The target was a bacterial protein of the MSMEG_0570 family. Its site was a mostly helical surface where charged side chains lay among small polar and hydrophobic ones, and the binder was a nanobody.

Target sequence: MPEMTFTVRWPDGDVEHCYSPSLVVHDHLQVGHRYTVQDFVDRSTAALTIASERVRVRYGFACTSSAATQEQIRRSAAAHAPTDVVEVLRMHPPLPVEVTR

Starting nanobody: EVQLVESGGRLVRTGGSLRLSCAASGSTSSIVIMGWFRQAPGKEREVVALILRSSGFAWHADFVKGRFTISRDNAKNTVYLQMNSLKPEDTAVYYCAASTNGLLFSYWGQGTQVTVSS

The predicted pose of the binder on its target:
Amino acid sequence: MPEMTFTVRWPDGDVEHCYSPSLVVHDHLQVGHRYTVQDFVDRSTAALTIASERVRVRYGFACTSSAATQEQIRRSAAAHAPTDVVEVLRMHPPLPVEVTR
Amino acid sequence: EVQLVESGGRLVRTGGSLRLSCAASGSTSSIVIMGWFRQAPGKEREVVALILRSSGFAWHADFVKGRFTISRDNAKNTVYLQMNSLKPEDTAVYYCAASTNGLLFSYWGQGTQVTVSS
């Protein structure tokens, strides 16, 4: 099961690297987009819960790395107002580029 | 400590519509996410749609986008799945599920059979 990272800039300028055990985060976030803190937490919670369930279905156990990322995001988000802005800087690996094949 | 009861599954023809309901009871304030899963014979259970309790944010799997819509009624602690433009490949047992921690769906209904005939 391919994994990924996503990197965000919090409202205070702090840059944070986040891990997902599944590429599903690409269905919820886009590079270069800005989200309110509340919207980012909602999107990342949904994505990471799906990622955790995919690991459980495939391997039979709860994904502790997904839990760690959700906690990491929750802690960082608590330092900011829900209406402040988070920017998604990078998502790696990117989704495949169709033009090259 | 959370109980989930699905209803609404039945036989419908291709192109038809159906609405599933899932009523939650017990410690419903602890629920973070509710969702719908499905399992066809011989296949793995797959997530269809999720909805977050706090914000109402909804997510739908690509294979149902534009056809299925998850929604909720906070007053009744109920979530719904509106299923439109049904295809034979949507035939499955549909399960309602809830998570209190955003990691595991620990609470499951008994499932409701949806059958889509040609």

Every structure and outcome here came from a computational prediction, and nothing was measured in the lab. Residues are numbered sequentially along each chain, not by an antibody scheme. Each mutant was built on, and compared with, the baseline, meaning the best design up to that point.

The first mutant was W59->K, in the nanobody's CDR2. The tryptophan had hydrogen-bonded to the target's H28 and rested against both H28 and I50. With lysine, the nanobody was predicted to bind more weakly, and its placement was too uncertain to read new contacts from. A thin, charged chain probably could not stand in for a broad ring.

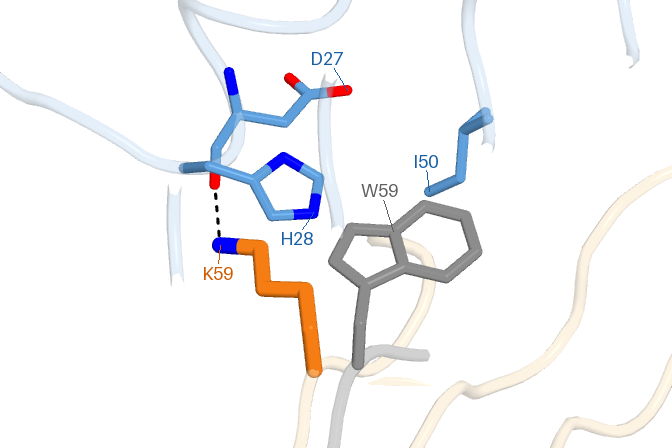
W59->K near target D27, H28 and I50, with the old side chain in gray, the new one in orange and target residues in blue. Only one of the repeated predictions is pictured each time, with dashes for its possible hydrogen bonds; a bond that most other predictions lack is treated as absent in the text.

F57->M replaced another CDR2 ring, one that lay against D42, R43 and A46 of the target. Predicted affinity decreased, and no reliable arrangement of the complex emerged. Methionine is hydrophobic but flexible, which suggested that greasiness alone was not enough here.

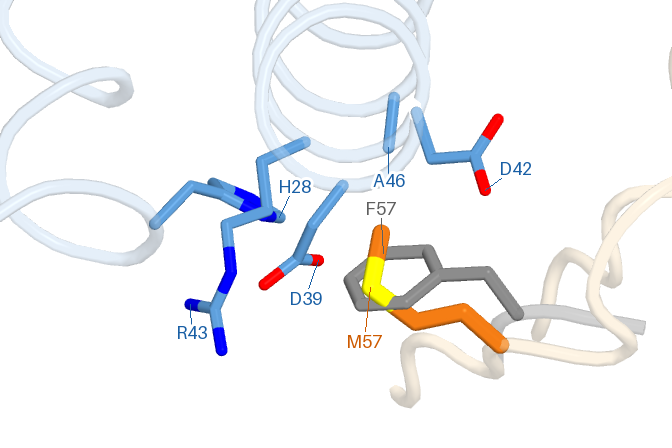
F57->M with target H28, D39, D42, R43 and A46.

F57->R put a positive charge where the phenylalanine had met the target's acidic D42 and basic R43. This mutant ranked lower, and its contacts could not be assigned. Arginine could in principle pair with the aspartate, but losing the aromatic ring may have mattered more.

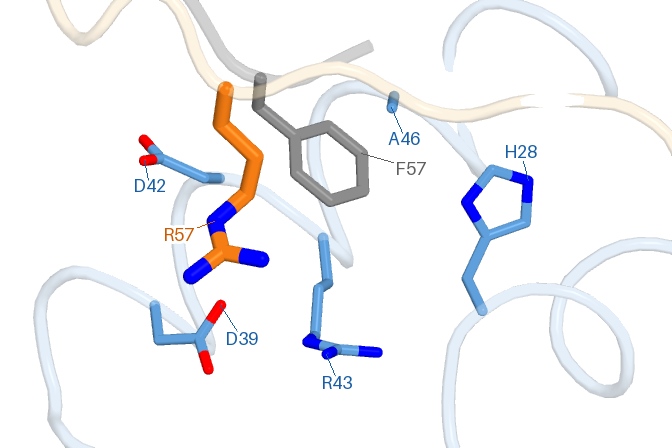
F57->R beside target D39, D42, R43 and A46.

F57->G removed the side chain that had covered this stretch of target helix. The predicted effect was negative, with no dependable binding geometry. Glycine presumably left the patch bare, and it may also have loosened the loop.

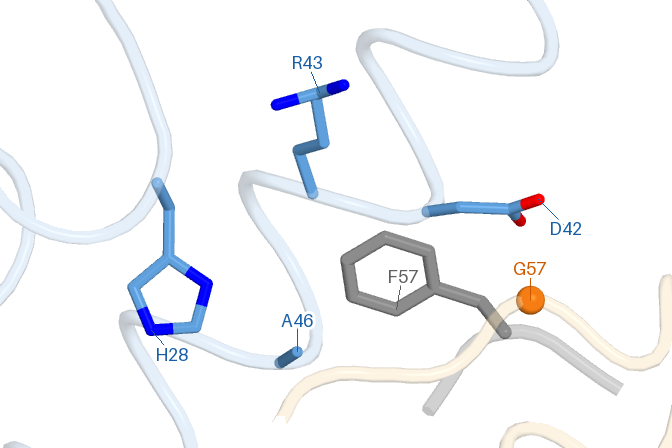
F57->G facing target H28, D42, R43 and A46.

In CDR3, T100->L swapped a small polar residue with no lasting target contact for a hydrophobic one. Predicted affinity was about the same, and the baseline stayed. The leucine found no steady partner either, and a hydrophobic group has little to offer without a surface to bury itself against.

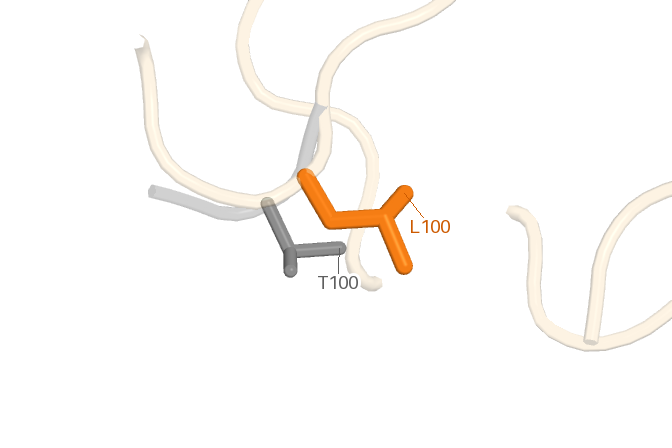
T100->L, with no target residue near enough to be drawn.

I33->Y enlarged a CDR1 side chain that sat against the target's T49. The mutant was predicted to bind far more weakly and could not be placed with confidence. Tyrosine is much longer than isoleucine, so it may have crowded the helix and held the surrounding interface apart.

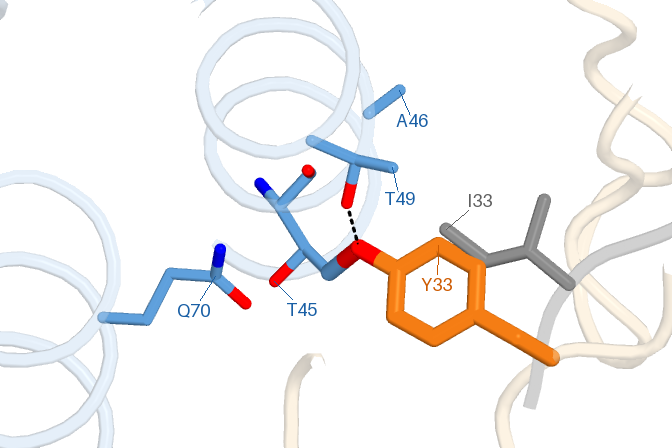
I33->Y with target T45, A46, T49 and Q70.

Back in CDR2, F57->S put a small hydroxyl-bearing side chain in place of the ring that touched target D42, R43 and A46. It ranked lower, and the modelled complex was uncertain. Any hydrogen bond serine might have offered apparently did not make up for the missing aromatic surface.

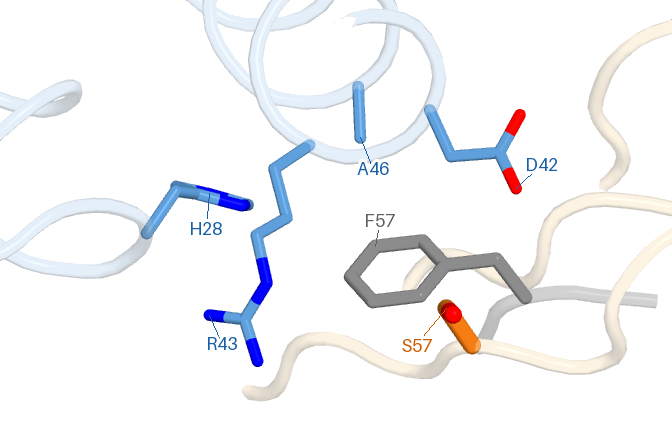
F57->S next to target H28, D42, R43 and A46.

L103->I moved the branch point of a CDR3 residue that touched the target's A67 and hydrogen-bonded through its backbone to S52. The predicted effect was neutral, and leucine was retained. Isoleucine made both contacts, as might be expected when one belonged to the main chain. Elsewhere, nanobody R45 came near the similarly charged target R56, with no evident net cost.

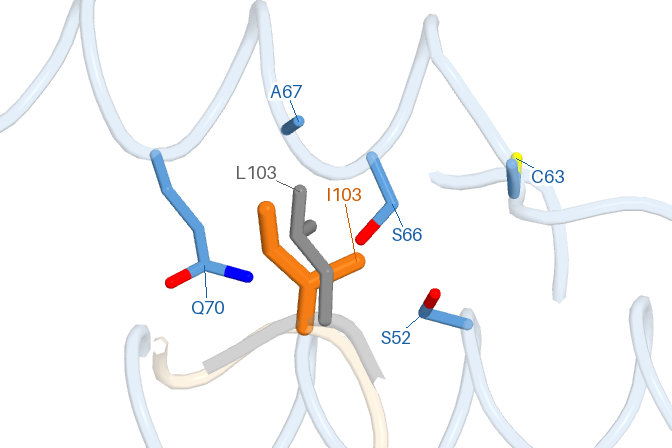
L103->I among target S52, C63, S66, A67 and Q70.

T100->D introduced a negative charge at the CDR3 threonine that had no steady hold on the target. The ranking hardly moved, so the baseline stood. Aspartate also stayed out of contact, though nanobody L103 now touched target C63. Nanobody R45 formed a salt bridge with target E53 while approaching target R56, and that attraction and repulsion may have offset each other.

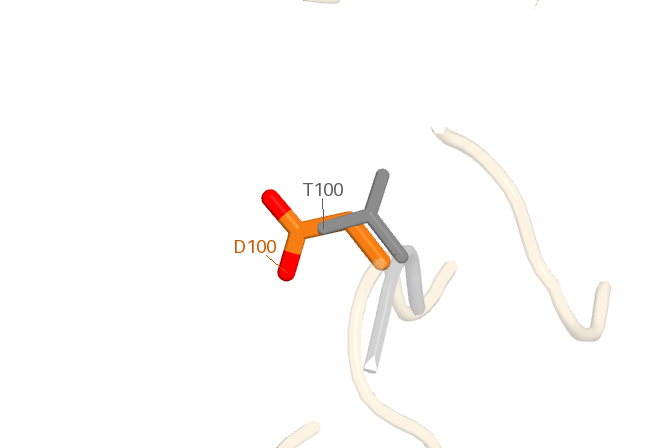
T100->D, shown without target residues because none lay close enough.

L103->W placed a much larger side chain at the CDR3 position that contacted target S52 and A67. The mutant was predicted to bind about as tightly as the baseline and was not adopted. Tryptophan preserved both contacts, and nanobody R45 again paired with target E53 close to R56. Nanobody L104, meanwhile, lost touch with target R56 and A62. Position 103 seemed to have room for hydrophobic residues of quite different shapes.

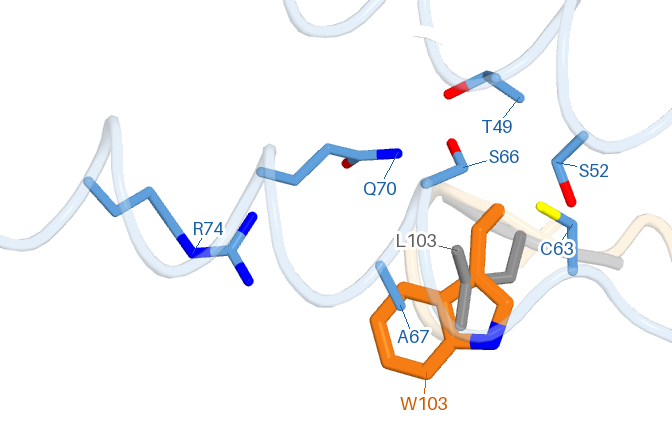
L103->W with target residues including S52, C63, A67, Q70 and R74.

L52->Y changed a CDR2 leucine that nestled against the target's D42 and T45. Predicted affinity decreased, and the model gave no trustworthy view of the new contacts. A space suited to leucine may have been too tight for a long, rigid aromatic group.

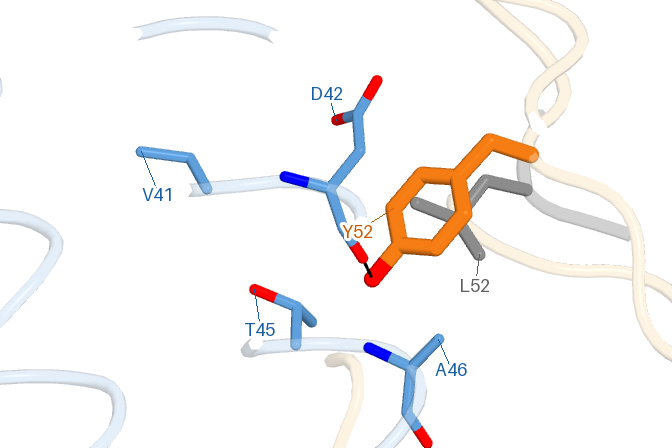
L52->Y alongside target V41, D42, T45 and A46.

F105->R exchanged a CDR3 ring, which leaned on the target's T49 and E53, for a positively charged chain. The predicted effect was negative, and the binding mode was left unresolved. Despite the nearby glutamate, this spot probably depended on nonpolar contact, which the methyl group of threonine and the carbon stem of glutamate can both supply.

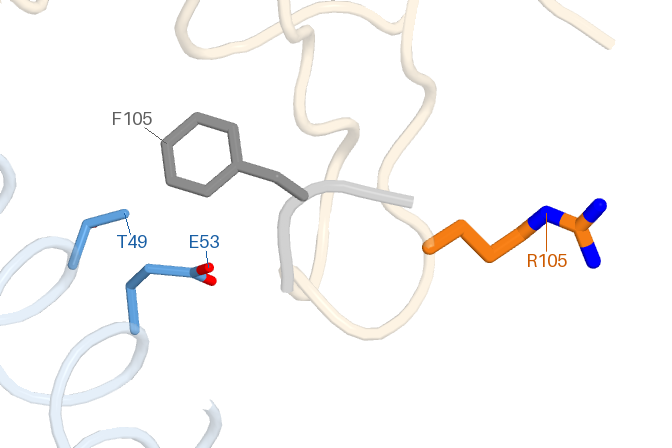
F105->R laid onto the earlier design's pose, with target T49 and E53.

N101->W added bulk at a CDR3 asparagine that made no consistent contact with the target. This mutant ranked lower and had no well-defined placement. The contacts did not explain the result, although a disturbed loop shape was one possibility.

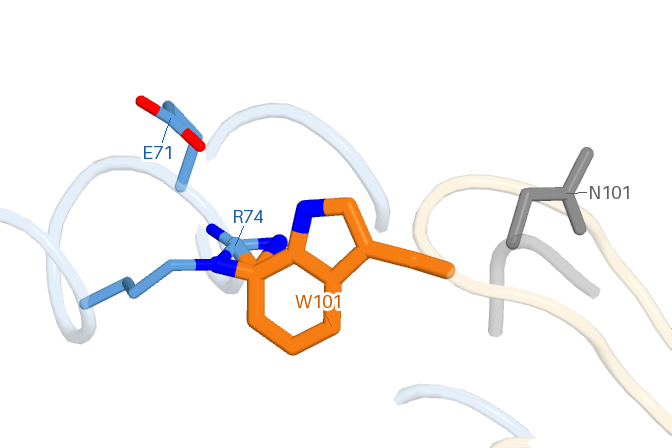
N101->W near target E71 and R74.

S55->Y replaced the CDR2 serine that hydrogen-bonded to the target's D42. Predicted affinity decreased sharply, leaving no credible structure to inspect. Both residues carry a hydroxyl, but tyrosine holds it much farther from the backbone, so the replacement likely broke the bond and added awkward bulk as well.

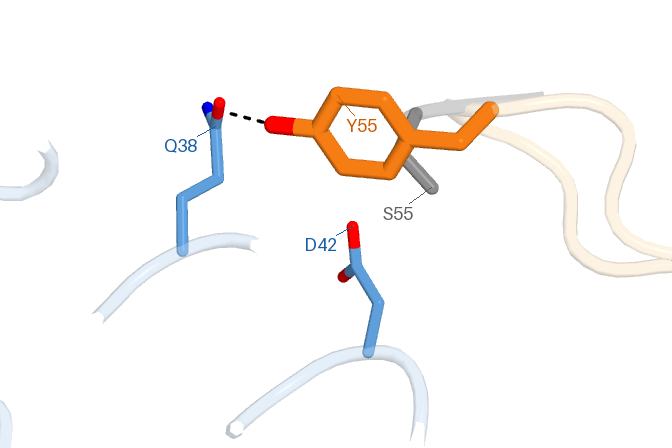
S55->Y with target Q38 and D42.

L104->G removed a CDR3 side chain that rested on the target's R56 and A62. The mutant was predicted to bind far more tightly and became the new baseline.

The glycine only grazed target T49, S52 and E53, but contacts shifted around it. Nanobody F105 and the framework residue F37 both gained contact with target I50, while nanobody G102 lost its backbone hydrogen bond to target T49. Shedding the leucine, or gaining glycine's backbone freedom, may have let the nanobody settle more closely around I50. A residue can touch the target and still stand in the way of a better fit.

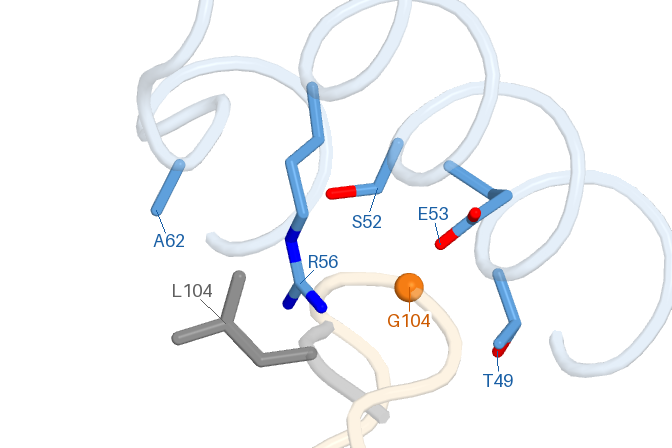
L104->G among target T49, S52, E53, R56 and A62.

With G104 in place, F105->L traded the neighboring ring for a smaller, aliphatic group. In this baseline the phenylalanine touched target T49, I50 and E53 and made a backbone hydrogen bond to E53. Predicted affinity was essentially unchanged, and phenylalanine stayed. Leucine kept only the packing against T49 and E53. Nanobody F37 also parted from target I50, and nanobody L103 lost its bond to target S52. That these losses cost so little suggested that a hydrophobic residue was the main need at 105, and that the I50 contacts alone did not explain the benefit of G104.

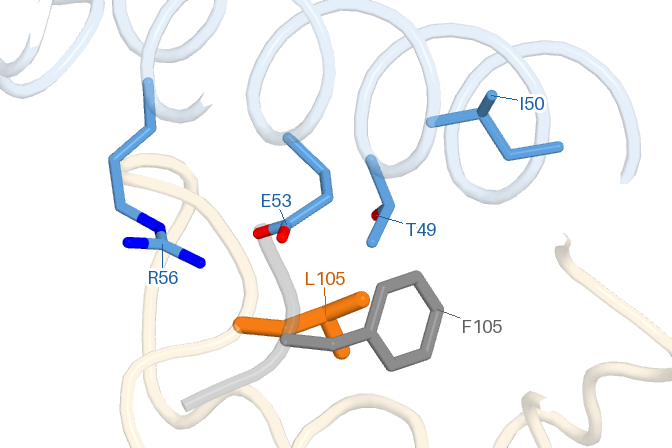
F105->L against target T49, I50, E53 and R56.

F57->G was then made on the G104 baseline, where the CDR2 ring contacted target D42 and R43. The mutant was predicted to bind more weakly. This time the contacts could be read: glycine scarcely reached D42, nanobody S55 picked up target Q38, and the backbone bond from nanobody L103 to target S52 disappeared. The altered CDR3 evidently had not made the ring dispensable.

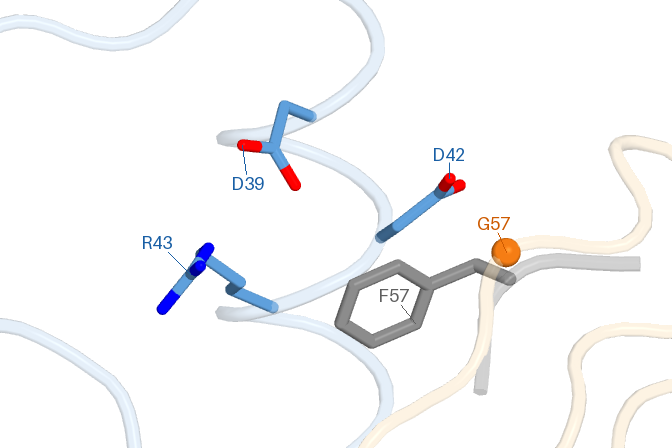
F57->G with target D39, D42 and R43.

F57->Y added a hydroxyl to the same ring lying over target D42 and R43. Predicted affinity increased, and the replacement was carried forward. Tyrosine touched the same residues with no new hydrogen bond, so the contacts did not account for the gain. It plausibly kept the flat aromatic face that methionine, arginine, glycine and serine lacked, while its polar tip suited the charged surroundings.

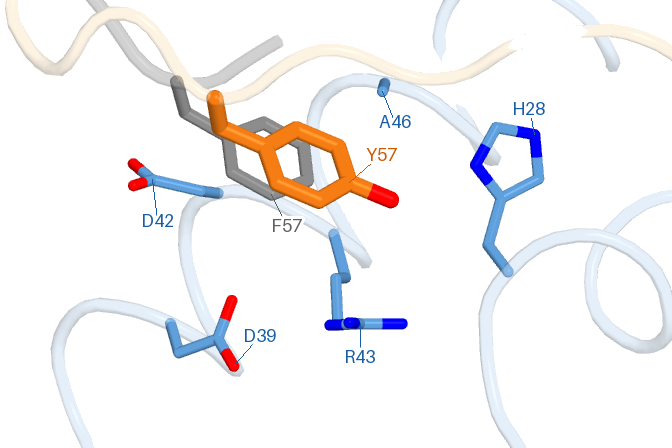
F57->Y beside target H28, D39, D42, R43 and A46.

The best design overall was F57->Y + L104->G, which ranked far higher than the starting nanobody and had a confidently predicted interface.

Final nanobody: EVQLVESGGRLVRTGGSLRLSCAASGSTSSIVIMGWFRQAPGKEREVVALILRSSGYAWHADFVKGRFTISRDNAKNTVYLQMNSLKPEDTAVYYCAASTNGLGFSYWGQGTQVTVSS

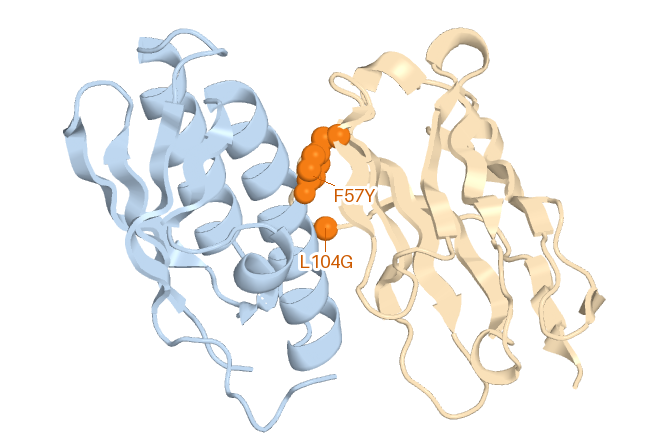
The final complex, with the target in pale blue, the nanobody in pale orange and the side chains that differ from the start as orange spheres.

Taken together, the predictions favored a binder that laid hydrophobic and aromatic side chains along the target's helices, even beside charged residues. In CDR2 that meant an aromatic ring at 57, preferably tyrosine, over target D42 and R43, and tryptophan at 59, which in the final design touched target D27 and H28 and hydrogen-bonded to the backbone of D27. Compact residues were preferred nearby: nanobody S55 bonding to target D42, L52 against that same aspartate, and I33 on target T45 and T49. Nanobody F37, V47 and L50 gathered around target I50, though none of them was varied.

In CDR3, the predictions favored glycine at 104 and a hydrophobic residue at 105, either phenylalanine or leucine. The loop made its hydrogen bonds through backbone atoms, linking G102 to target Q70, L103 to target S52, and F105 to target E53 and R56. Positions 100 and 103 tolerated the replacements tried but gained nothing from them. The changes to avoid, by these predictions, were tyrosine at 33, 52 or 55, tryptophan at 101, loss of the ring at 57, and a positive charge in place of the aromatic residue at 57, 59 or 105.